Fitting a nanobody to a DUF4258 protein

The surface this nanobody covers on its target, a DUF4258 domain-containing protein from Alphaproteobacteria, takes in the N-terminal strand, one side of a helix, and neighboring strands and loops. It mixes hydrophobic side chains with charged ones. All structures and binding effects here are computed predictions, not laboratory measurements.

Target sequence: MTAFRIRFTRHALDAMERRAIPAEWVEKTISAPDAIEPDPAGGGLLRAWRALPEAGGRSLRVVHRHEDPDIVVVVVTVFLDRGRESR

Starting nanobody: EVQLVESGGGLVKPGGSLRLSCAASGFTLKNVYMAWFRQAPGKEREFVSAILGDVYTGYADSVKGRFTISRDNAKNSLYLQMNSLRAEDTAVYYCARPDVENLSSLTLTFGYWGQGTLVTVSS

Backbone model:
């Protein structure tokens, strides 16, 4: 089986702890987002959203980037958003 | 049912070009990671290229500058344009997408695969 590796920054881990976001929610969001777009911060950052039934009507937003070689996804931070609509 | 069907493989001389296609059904390509992998005889399957929506494309170092991944949402199809082909590009090429229901920890696991299409680069 072939896969990209997912790595979390310290900031992302701290945000996940503060907001009680398990890693598997992040993995689902990156793997199959409802919406994705470039992050306004630039630099190759993307932001992906996925509505999660487990999150009480909220969408998880995952800010991430890809590293070279393109087999590593680095999660930079995460948020739980209300009312986010797909773009 | 998710299905991926590759086509476009064949025999080509070094320096030649081929365009591979992957027809997807059972899901919409728009916001899904899609990737090409390849497996040469006697070797492990290796990453070639990936695309996510309109926001990301990535390539293995061995193919950068020679291969181009693209998609056509209207046809729900993924493509790999392969230029300047070399003997070491000889392999079965597969398209793939993640299987969200069967993710491994700390990975974006590709769990749905096509049957593959054989590319042979030979004099």
């Amino acid at each position: 089986m072939t896969a990209f590796r997912i790595r979390f920054t310290r900031h992302a881990l701290d945000a996940m702890e503060r907001r009680a976001i398990p890693a598997e929610w992040v993995e689902k969001t990156i793997s199959a987002p409802d919406a994705i777009e470039p992050d306004p911060a630039g630099g190759g950052l993307l932001r992906a959203w996925r509505a999660l039934p487990e999150a009480g009507g909220r969408s998880l937003r995952v800010v991430h980037r890809h590293e070279d070689p393109d087999i590593v996804v680095v999660v930079v931070t995460v948020f739980l958003d209300r009312g986010r609509e797909s773009r | 049912e998710v299905q991926l069907v590759e086509s476009g493989g064949g025999l080509v001389k070094p320096g030649g070009s081929l365009r591979l296609s992957c027809a997807a059904s059972g899901f919409t390509l728009k916001n899904v990671y899609m990737a090409w992998f390849r497996q040469a005889p006697g070797k492990e399957r290796e990453f070639v290229s990936a695309i996510l929506g309109d926001v990301y494309t990535g390539y293995a170092d061995s193919v950068k500058g020679r291969f181009t991944i693209s998609r056509d949402n209207a046809k729900n199809s993924l493509y790999l344009q392969m230029n300047s082909l070399r003997a070491e590009d000889t392999a079965v090429y597969y398209c793939a997408r993640p299987d969200v229901e069967n993710l491994s920890s700390l990975t974006l696991t590709f769990g749905y695969w096509g049957q593959g299409t054989l590319v042979t680069v030979s004099s």

Residues are numbered sequentially along each chain, not by an antibody scheme. Each mutant is made from, and compared with, the working design, meaning the best nanobody so far.

The predicted affinity conferred by Tyr33→Pro, in CDR1, falls far below that of the starting design. The tyrosine rests against target Phe4, Ile30 and His66 and hydrogen-bonds to the histidine. The mutant yields no reliable model of the complex. Proline removes the aromatic ring and constrains the backbone, which may distort this region.

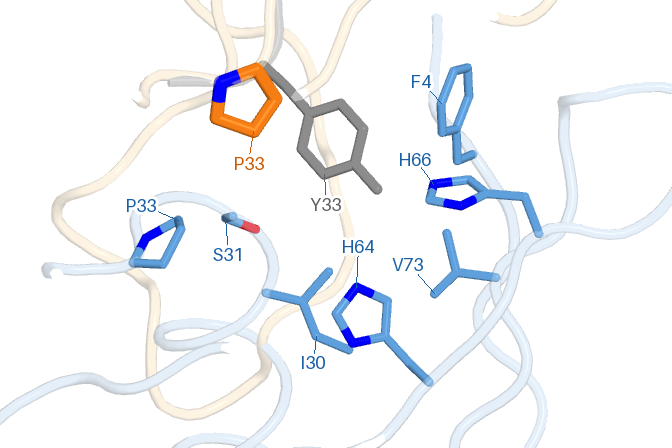
Tyr33→Pro laid onto the earlier pose, with the old side chain gray, the new one orange, and target residues including Phe4, Ile30 and His66 blue. Only one of the repeated predictions is pictured each time, with dashes for its possible hydrogen bonds; the discussion ignores those that don't recur across predictions.

After Val100→Ile, in CDR3, the nanobody is expected to bind about as before. Valine touches target Lys28, Ser31 and Ala32, while isoleucine keeps only the latter two. The extra carbon brings no evident benefit, and valine stays.

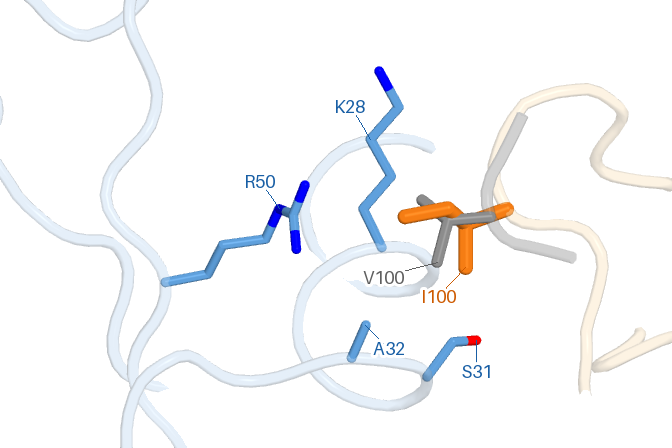
Val100→Ile beside target Lys28, Ser31 and Ala32.

Benchmarked against the working design, the CDR3 mutant Pro98→Thr ranks about equally for predicted binding. Proline leans on target Ser31, whereas threonine hydrogen-bonds to its backbone. Binder Tyr59 meanwhile loses a hydrogen bond to target Asp70, perhaps offsetting the gain. Proline is retained.

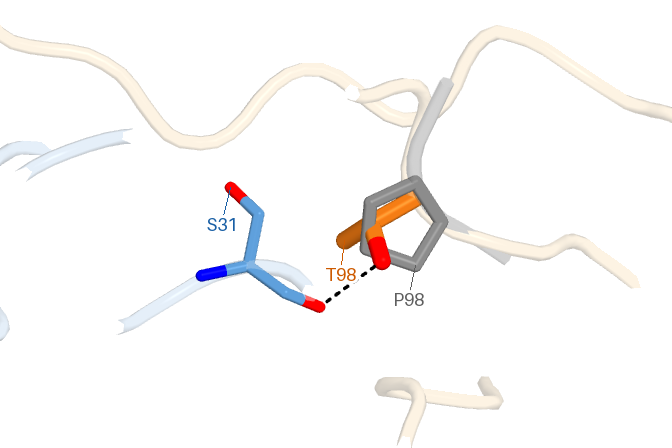
Pro98→Thr beside target Ser31.

The modelled affinity with Phe110→Ser, in CDR3, trails the working design's by a wide margin. Phenylalanine meets target Phe4 while its backbone pairs with target Thr2. The serine mutant cannot be placed with confidence, suggesting that the ring helps hold this backbone pairing together.

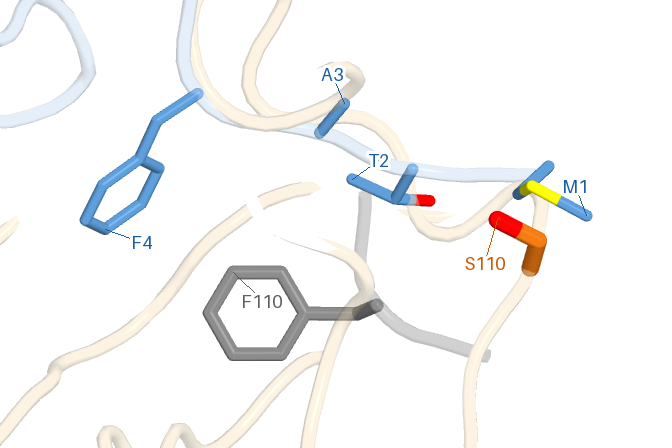
Phe110→Ser laid onto the earlier pose, near target Thr2 and Phe4.

After Leu108→Tyr, also in CDR3, the nanobody is predicted to bind much more loosely. Leucine pairs its backbone with target Phe4 and nestles among that residue, Ile30 and Ser31. No dependable binding arrangement emerges for tyrosine, whose ring may be too bulky for the space.

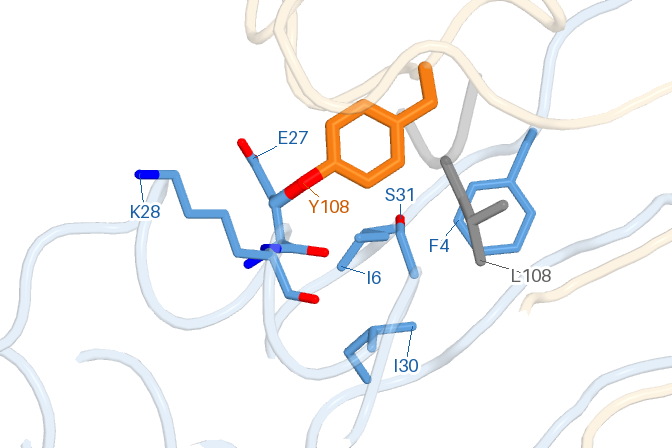
Leu108→Tyr among target Phe4, Ile30 and Ser31.

Set against the working design, Tyr33→Met ranks about level for computed binding and is not kept. Methionine still touches target Phe4 and gains a backbone hydrogen bond with Ser31, but gives up target Ile30 and His66. The tyrosine's ring and hydroxyl therefore seem replaceable.

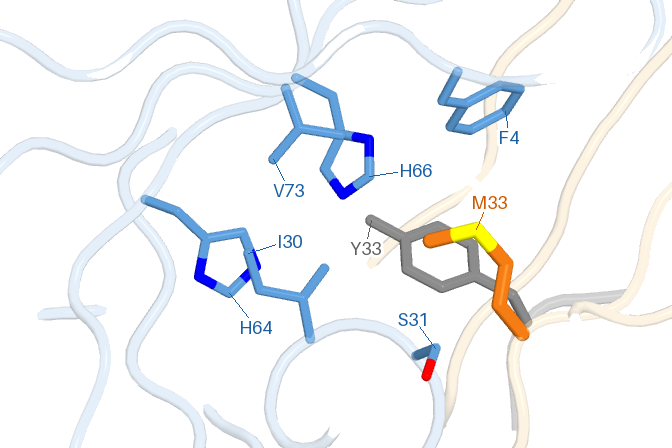
Tyr33→Met near target Phe4, Ser31 and His66.

The predicted affinity conferred by Ser105→Gly, in CDR3, exceeds that of the working design. Serine only grazes target Glu27, whereas glycine hydrogen-bonds to it through the backbone. Among other shifts, binder Leu103 reaches target Glu24, and binder Val100 lets go of target Ser31 and Ala32. Glycine's flexibility may help the loop settle against the helix. Gly105 joins the working design.

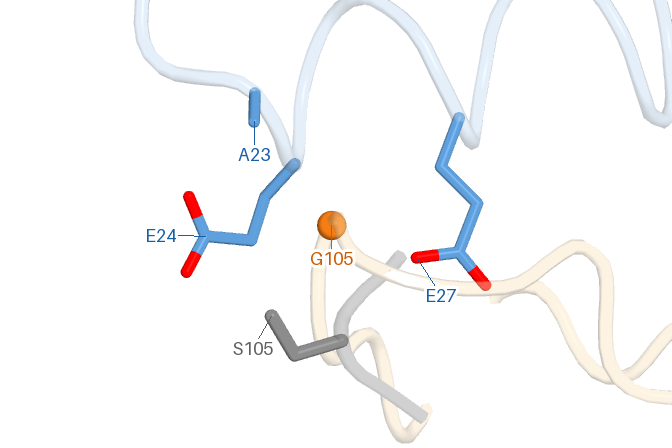
Ser105→Gly beside target Ala23, Glu24 and Glu27.

After Leu108→Ile, the nanobody is predicted to bind tighter. The backbone bond to target Phe4 and the contact with Ile30 persist, while the side chain trades target Phe4 for Ile6. Isoleucine is the same size as leucine but branches closer to the backbone, a shape that favors strands and may fit better here. Ile108 is carried forward.

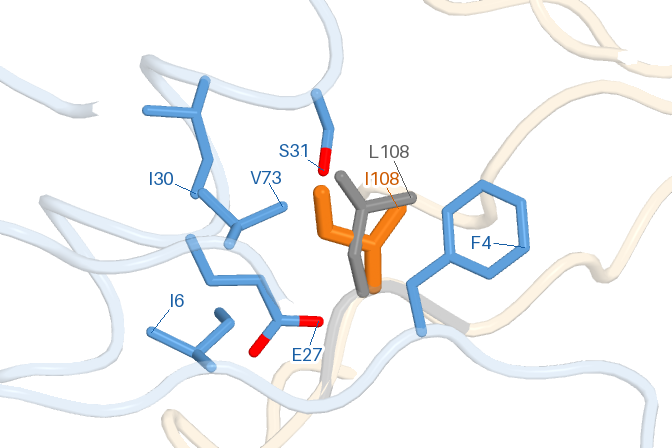
Leu108→Ile among target Phe4, Ile6 and Ile30.

Compared with this updated design, the CDR3 mutant Leu106→Tyr ranks about equally for predicted binding. Both residues pair backbones with target Ile6, and tyrosine also reaches target Phe8 and Ala23. The added contacts bring no clear advantage, so leucine remains.

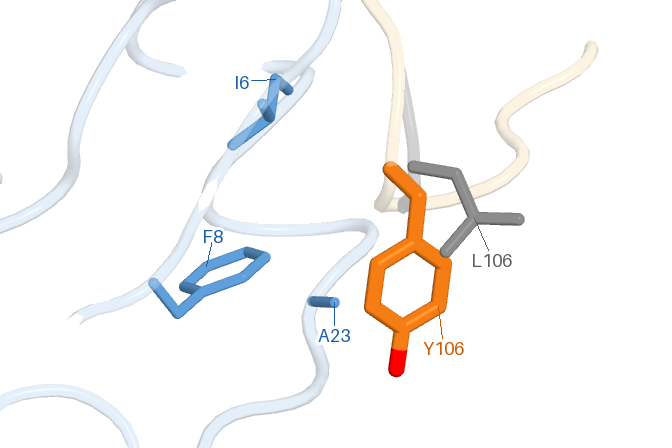
Leu106→Tyr near target Ile6, Phe8 and Ala23.

The expected affinity with Leu52→Trp, in CDR2, lags far behind that of the working design. Leucine lies against target Pro33 and Ile36, and tryptophan adds Ile30 and His66. However, binder Arg45, Ala50 and Val55 lose their respective contacts with target Met1, Phe4 and Ile36. The large indole may push the surrounding surfaces apart.

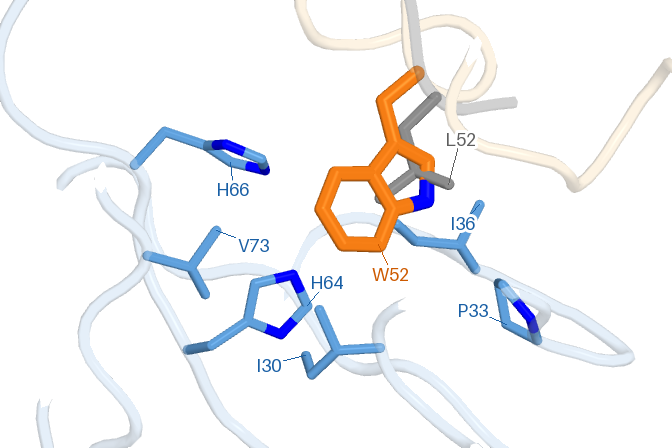
Leu52→Trp among target Ile30, Pro33, Ile36 and His66.

After Leu103→Val, in CDR3, computed binding is much the same. Either side chain lies along Glu24, Glu27 and Lys28 of the target helix, so a shorter hydrophobic group seems sufficient. The working design keeps leucine.

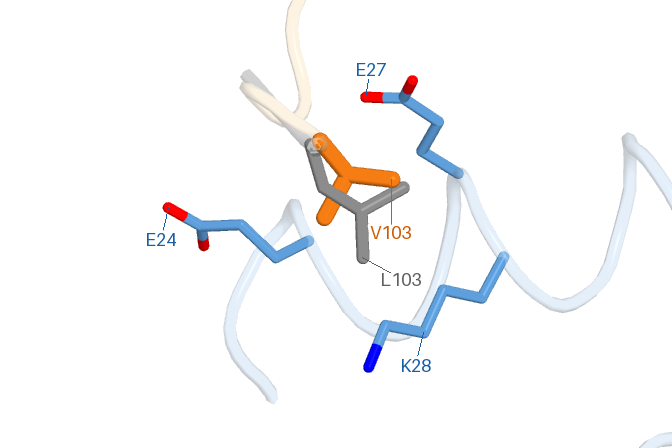
Leu103→Val beside target Glu24, Glu27 and Lys28.

Benchmarked against the working design, Leu52→Phe ranks lower for modelled binding. Phenylalanine preserves leucine's contacts with target Pro33 and Ile36 and adds Ile30 and His64. As with tryptophan, touching more does not help, which suggests that a rigid ring fits this spot poorly.

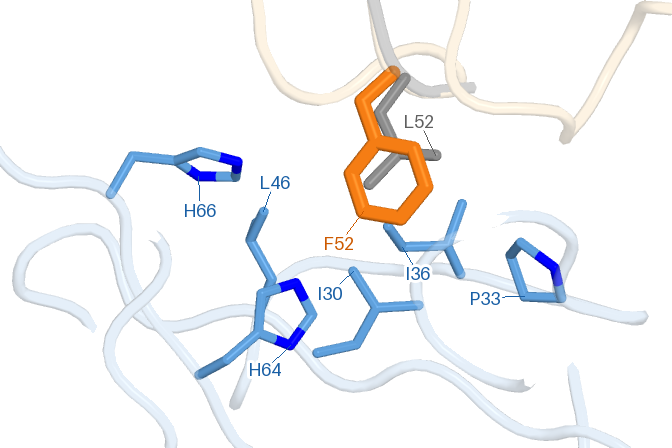
Leu52→Phe among target Ile30, Pro33, Ile36 and His64.

The computed affinity conferred by Ile108→Trp falls far short of the working design's. Isoleucine fits between target Ile6 and Ile30, whereas tryptophan leaves the complex without a trustworthy structure. Together with the tyrosine result, this points to limited room between strand and helix.

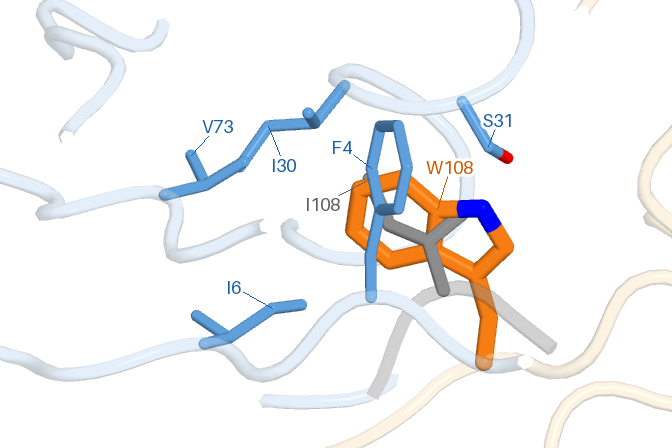
Ile108→Trp among target Phe4, Ile6 and Ile30.

After Ala50→Ile, in CDR2, the nanobody is expected to bind more loosely. Both residues touch target Phe4, and binder Tyr33 even gains contact with target Ile30. The contacts do not explain the decline, though crowding is possible.

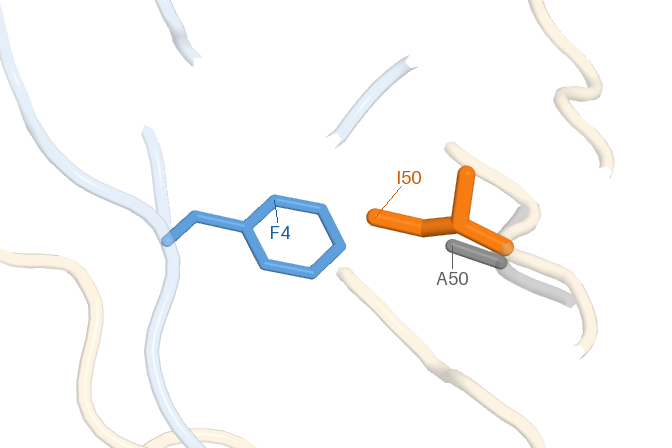
Ala50→Ile beside target Phe4.

Relative to the working design, the CDR2 mutant Tyr56→Leu ranks lower for predicted binding. Contact with target His66 survives, while binder framework residue Phe47 shifts from target Ile71 to Asp70. A flat ring with a polar tip may suit the histidine and its surroundings better than leucine does.

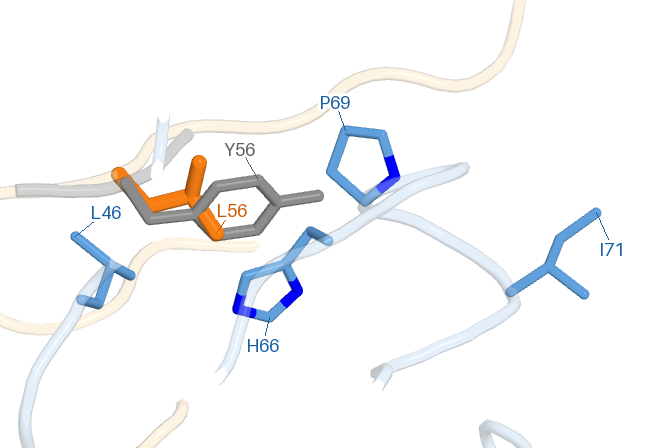
Tyr56→Leu near target His66, Pro69 and Ile71.

The modelled affinity conferred by Leu103→Gln trails that of the working design. Where leucine spans target Glu24, Glu27 and Lys28, glutamine merely brushes Glu24. These charged residues have hydrocarbon stems, which apparently favor a nonpolar partner such as leucine or valine.

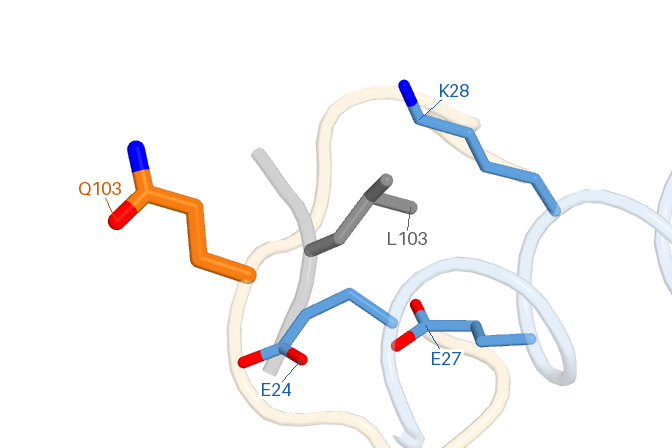
Leu103→Gln beside target Glu24, Glu27 and Lys28.

After Tyr33→Leu, the nanobody is predicted to bind tighter. Leucine gives up the hydrogen bond to target His66 but keeps the contacts with Phe4 and Ser31, including the backbone bond to the serine. Binder Tyr56, Asp61 and Ile108 gain contacts with target Asp68, Pro69 and Phe4, respectively, while binder Ala50 parts from target Phe4. A compact hydrophobic residue may let the wider interface seat better. Leu33 is kept.

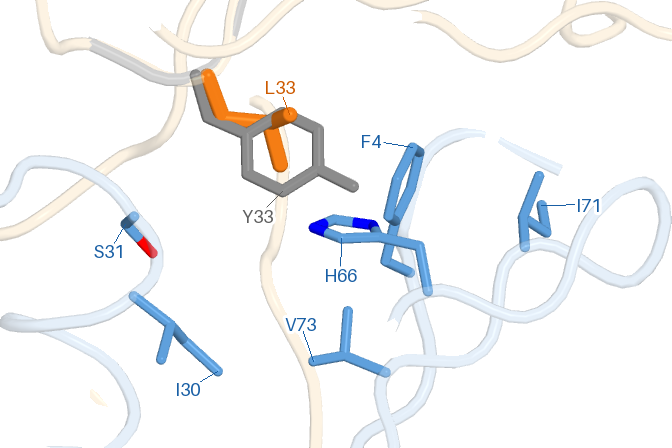
Tyr33→Leu near target Phe4, Ser31 and His66.

The best design overall carries Tyr33→Leu + Ser105→Gly + Leu108→Ile. It ranks far above the start for predicted binding, and its interface is modelled with confidence.

Final nanobody: EVQLVESGGGLVKPGGSLRLSCAASGFTLKNVLMAWFRQAPGKEREFVSAILGDVYTGYADSVKGRFTISRDNAKNSLYLQMNSLRAEDTAVYYCARPDVENLSGLTITFGYWGQGTLVTVSS

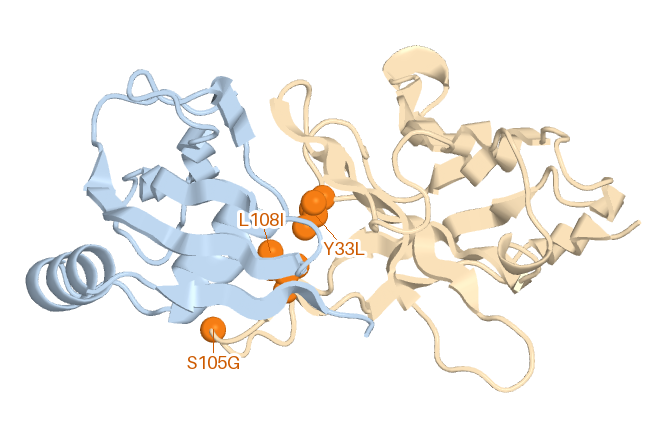
The whole final complex, with the target pale blue, the binder pale orange and the side chains that differ from the start as orange spheres.

Against this target, the predictions favor a CDR3 that runs alongside the N-terminal strand, with binder positions 106, 108 and 110 pairing backbones with target Ile6, Phe4 and Thr2. They favor isoleucine at 108, phenylalanine at 110 and leucine at 33, all gathered around target Phe4. Along the helix, they prefer glycine at binder position 105, its backbone bonded to target Glu27, and leucine or valine at 103. In CDR2, a small alanine at 50, an aliphatic leucine at 52 and an aromatic tyrosine at 56 fare best among the residues tried.

Binder positions 98, 100 and 106 tolerate the substitutions tested without clear gain. The predictions argue against aromatic rings at 52 or 108, extra bulk at 50, proline at 33, leucine at 56, and polar replacements such as glutamine at 103 or serine at 110.